The target is a phosphoribosyltransferase domain-containing protein, or possibly one domain of it. The site is one of its helices and the neighbouring loops, which a 91-residue minibinder meets with its first and third helices. All structures and outcomes here are computed: a model's assessment of the interface, rather than an experiment, decides each result.

Target sequence: MVYYSYEEFDKDIRDLAKKINENFKPDAFVAIARGGLTAGHFLATIFKSRNLFALNSVHYDDTKKLDEVEIFNMPDLSSYKRVVLVDDMIDSGESMVEIYKVLTKKYPKIEFKIATLFFKERALIKPDFTVKEANEWIEFFWENDTFESKI

Starting binder: SPSRRRYHDRLIRMIRRMAETLMEQLRKVEEEGGGGASPEELEELKRLYEEFLKAFDEFKDNPYDEDEDELFDRTMRLARKILRRIQRLLR

Mutations are always in the binder, and each candidate is built on and compared with the running best.

Q: What does M14K/R80D do to the starting design?

A: The modelled interface deteriorates sharply, and the binder can no longer be placed with confidence. M14, in helix 1, lay against target V97 and Y100, while R80, in helix 3, formed salt bridges with target D67 and E94. Lysine in a hydrophobic patch and aspartate facing acids are both plausible causes, but their effects cannot be separated.

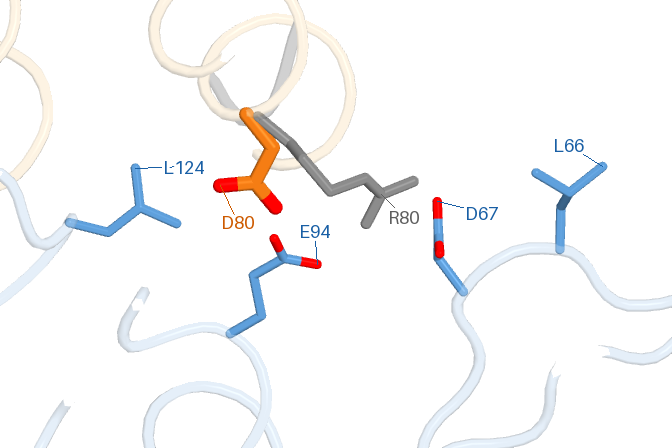
R80D laid onto the earlier pose near target D67 and E94, with the old side chain gray, the new one orange and target residues blue. Only one of the repeated predictions is pictured each time, with dashes for its possible hydrogen bonds; the text follows the consensus of the predictions, so the two can differ.

Q: How does K28R/R80V compare?

A: The modelled interface is about the same, so the starting design stays. In helix 1, K28's salt bridge to target E121 gives way to an arginine near the like-charged target R122. V80 loses both salt bridges but still touches target E94. These charge pairs therefore seem dispensable.

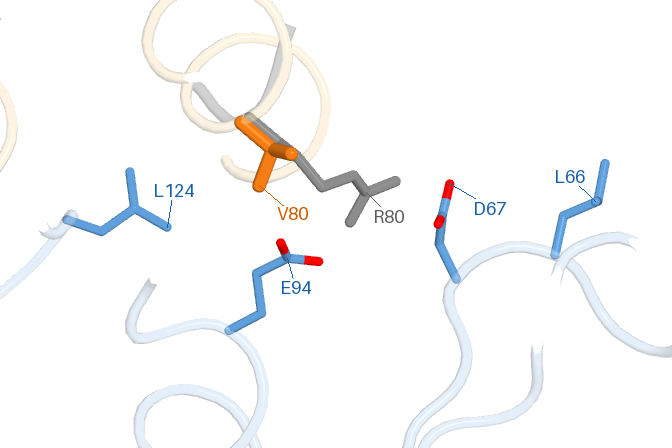
R80V with target L66, D67, E94 and L124.

Q: What happens with A79E, in helix 3?

A: The modelled interface deteriorates greatly, and the mutation is dropped. Alanine only grazed target L124, whereas glutamate presses against it. Although binder M14 and T21 gain contacts, holding a charged group against leucine probably costs more than they return.

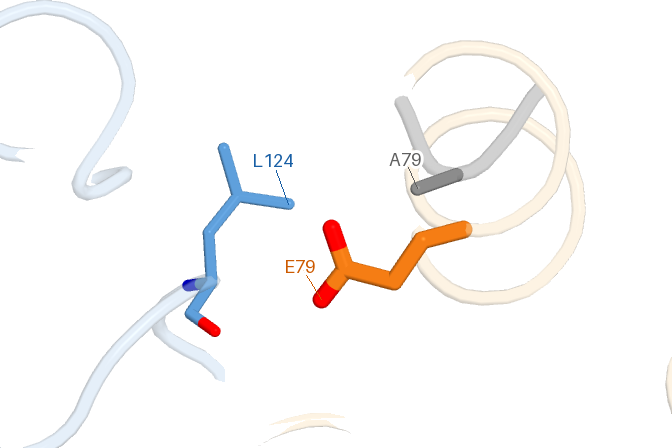
A79E beside target L124.

Q: What is the effect of R84Y, also in helix 3?

A: Little changes in the modelled interface, and R84 stays. Its salt bridge to target E94 becomes a tyrosine hydrogen bond, suggesting that a neutral donor can serve this acid equally well. New contacts with target R122, A123 and K126 bring no net benefit.

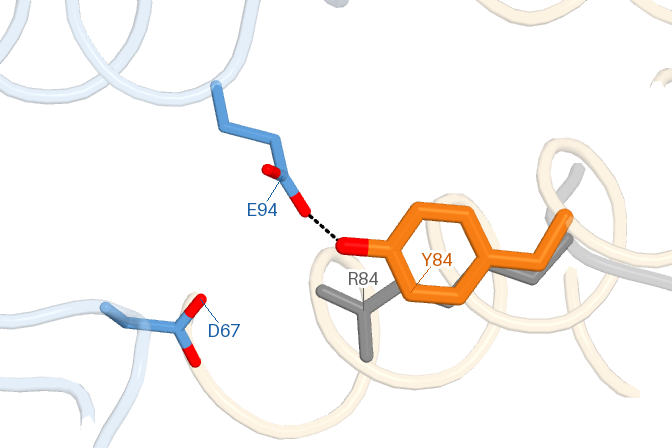
R84Y with target D67 and E94.

Q: How does S3D, at the start of helix 1, fare?

A: The modelled interface improves, making this the running best. Both side chains rest on target P108, and binder L83 gains a contact with target A123. The contacts hardly explain the gain, though an acid may suit the nearby target K109, and aspartate generally favors a helix's first turn.

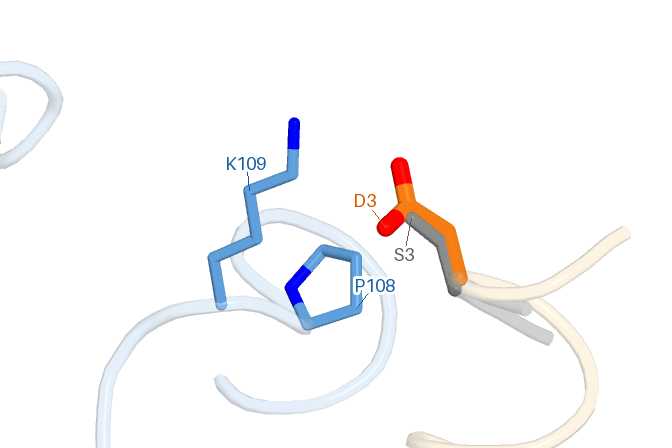
S3D with target P108 and K109.

Q: What follows from L90W, at the end of helix 3?

A: This candidate improves the modelled interface and is carried forward. Tryptophan lies against target R122 as leucine did, though a backbone hydrogen bond to that residue disappears. A broad aromatic ring is probably the better partner for arginine's flat, charged group.

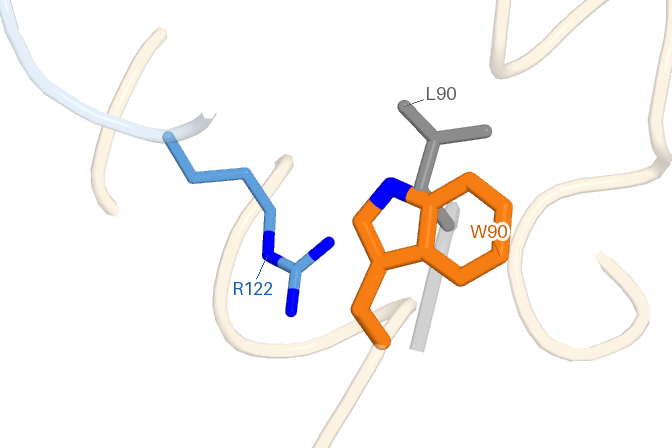
L90W beside target R122.

Q: What does L26V do in helix 1?

A: It leaves the modelled interface essentially unchanged and is not kept. Neither side chain makes lasting contact with the target, and a new contact between binder L22 and target L124 makes no evident difference.

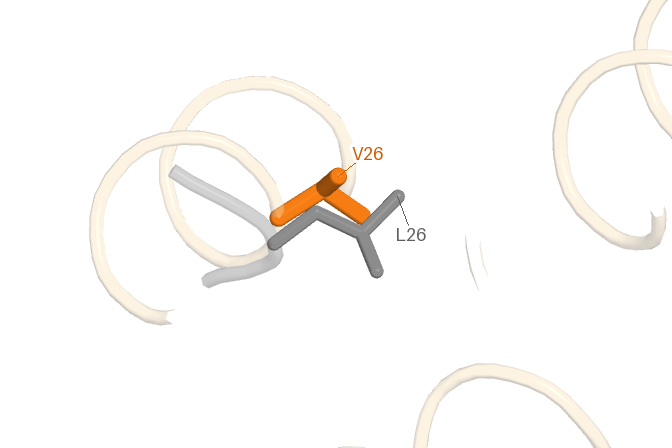
L26V, with no target residue close enough to draw.

Q: What about D69Y, in helix 3?

A: A large deterioration of the modelled interface follows, so D69 stays. Aspartate formed salt bridges with target K101 and K105, whereas tyrosine merely brushes K101. Binder T21 and M76 also lose contact with target L124, and M76 with target E94. The lysine pair probably needs an acid to anchor this helix.

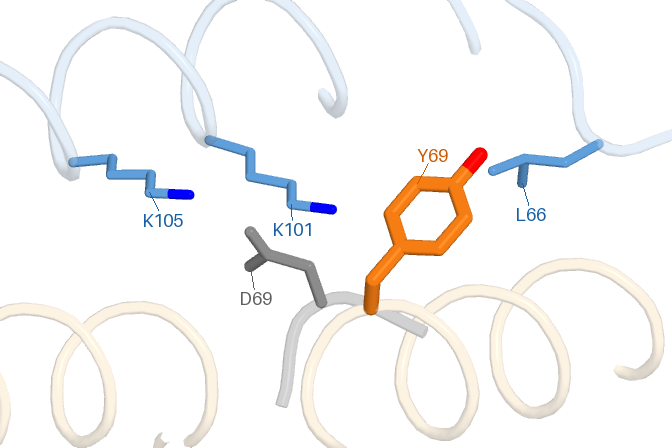
D69Y with target L66, K101 and K105.

Q: How does R6Y/R10K, in helix 1, perform?

A: The modelled interface holds level, and neither mutation is kept. Y6 covers target P108 and K109 as arginine did. K10 retains the contact with target T104 and donates hydrogen bonds to the backbone of target P108 and I110. Both appear to be adequate substitutes.

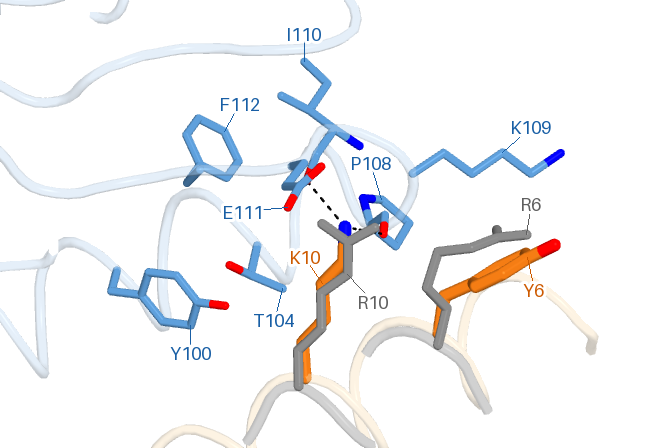
R6Y/R10K with target T104, P108, K109 and I110.

Q: What comes of M76Y/Q87R, in helix 3?

A: The modelled interface improves, and both mutations join the running best. Y76 keeps methionine's contacts with target V97 and L124, while adding hydrogen bonds to target E98 and the backbone of target E94. R87 keeps glutamine's hydrogen bond to the backbone of target R122, touches target S92, and adds a salt bridge and a backbone hydrogen bond with target D91.

These additions apparently outweigh R87's proximity to the positive target K120 and the loss of binder R80's salt bridge to target E94. Neither mutation can be credited alone.

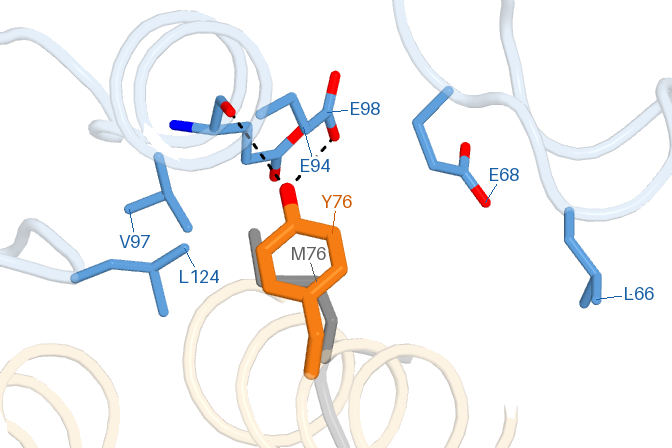
M76Y with target E94, V97, E98 and L124.

Q: What does R10S do?

A: No appreciable change appears in the modelled interface, and R10 stays. Serine touches target Y100 and T104, but loses arginine's contact with target E111 and its hydrogen bonds to the backbone of target P108 and I110. Those bonds seem to contribute little.

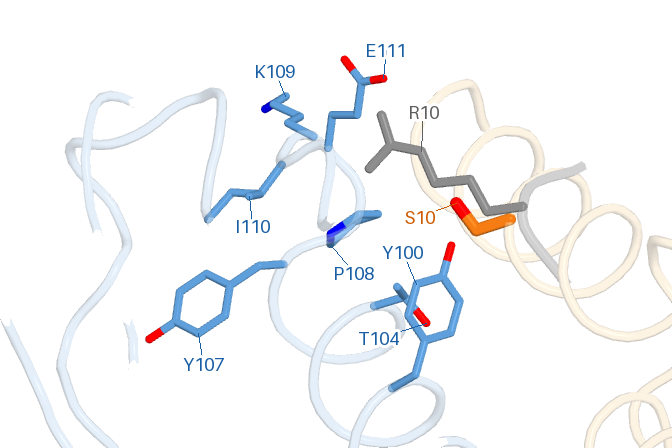
R10S with target Y100, T104, P108, I110 and E111.

Q: What about R10K alone?

A: The modelled interface stays about where it was, as does the running best. Lysine preserves both backbone hydrogen bonds and the contact with target T104, but loses target E111. Position 10 appears tolerant of both long and short polar side chains.

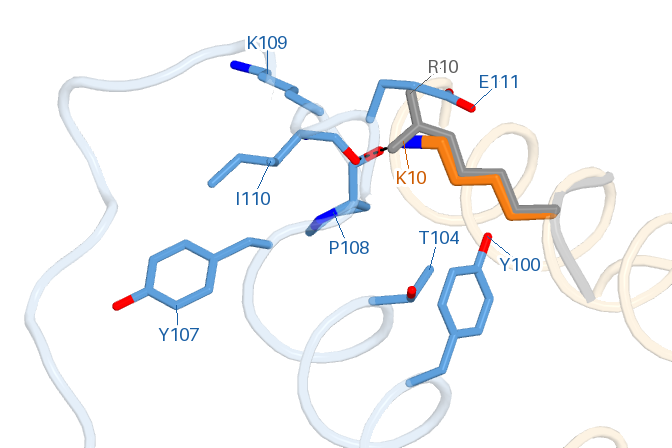
R10K with target T104, P108, I110 and E111.

Q: How does R6P fare?

A: The modelled interface neither improves nor deteriorates appreciably, so R6 remains. Arginine only skimmed target P108 and K109 in the running best, and proline rests on P108. Binder D3 loses its contacts with both, including a salt bridge it had formed with K109, which cautions against crediting that bridge for the S3D gain.

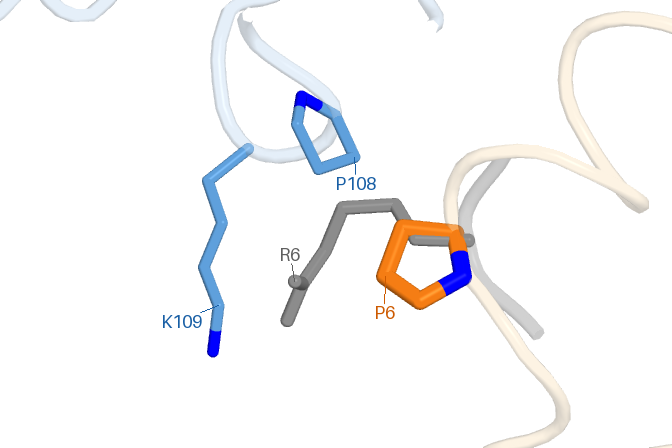
R6P with target P108 and K109.

Q: What is the effect of M14I?

A: The modelled interface is much the same, and M14 is retained. Isoleucine contacts target V97, Y100 and I125, just as methionine does. This hydrophobic patch seems to accept either aliphatic shape.

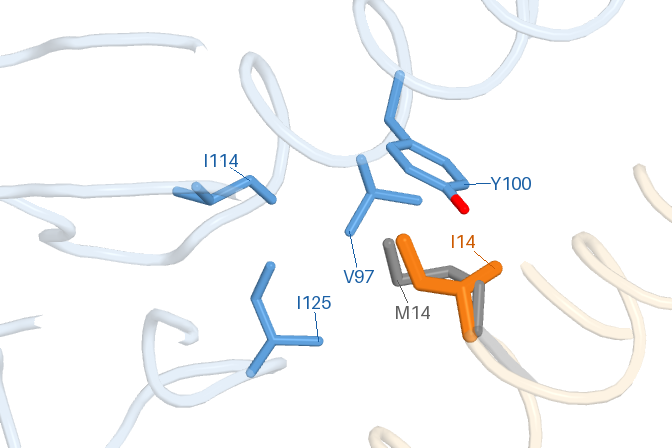
M14I with target V97, Y100, I114 and I125.

Q: What happens with M14F/L83Y?

A: The modelled interface deteriorates, and the pair is discarded. F14 keeps methionine's contacts and also reaches target I114. Y83, in helix 3, retains target S92, A123 and L124 but loses target R122. Binder T21 also loses its hydrogen bond to the backbone of target L124. The extra bulk may disturb the fit, though either ring could be responsible.

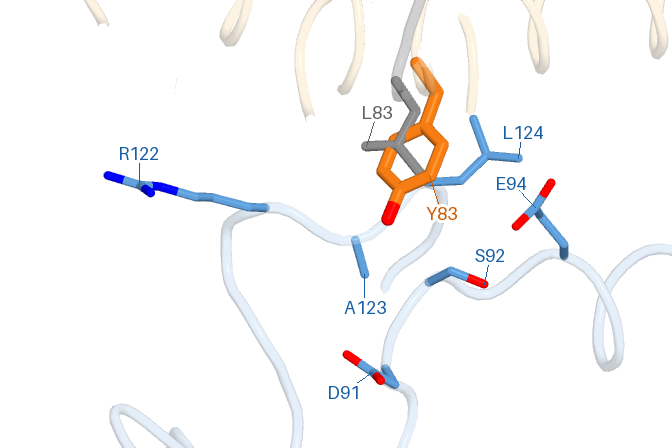
L83Y with target S92, R122, A123 and L124.

The overall best carries S3D/M76Y/Q87R/L90W. Its interface is confidently predicted and far better than the starting design's.

Final binder: SPDRRRYHDRLIRMIRRMAETLMEQLRKVEEEGGGGASPEELEELKRLYEEFLKAFDEFKDNPYDEDEDELFDRTYRLARKILRRIRRLWR

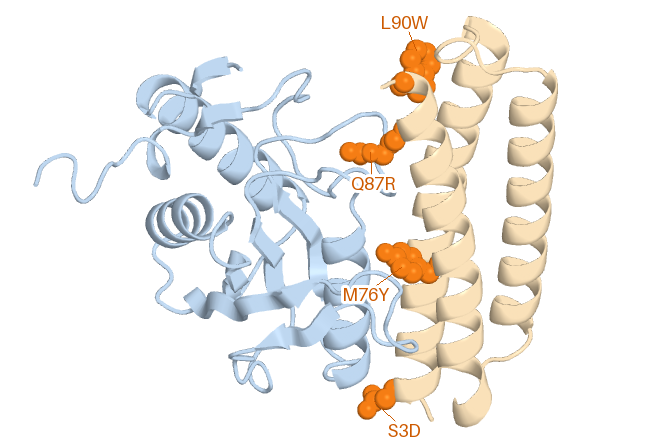
The final complex, with the target pale blue, the binder pale orange and the mutated side chains as orange spheres.

The predictions favor a hydrophobic centre with polar partners around it. Binder M14, M18 and L83 cover target V97, Y100, L124 and I125, with isoleucine also acceptable at 14. Around them, the models prefer an acid at binder 69 for target K101 and K105, tryptophan at 90 against target R122, and aspartate at 3. As a pair, tyrosine at binder 76 and arginine at 87 supply hydrogen bonds toward target E94, E98 and D91.

Binder positions 6, 10, 26 and 84 tolerate the substitutions tried. The predictions argue against glutamate at binder 79 beside target L124, tyrosine in place of binder D69, and the combinations M14K/R80D and M14F/L83Y.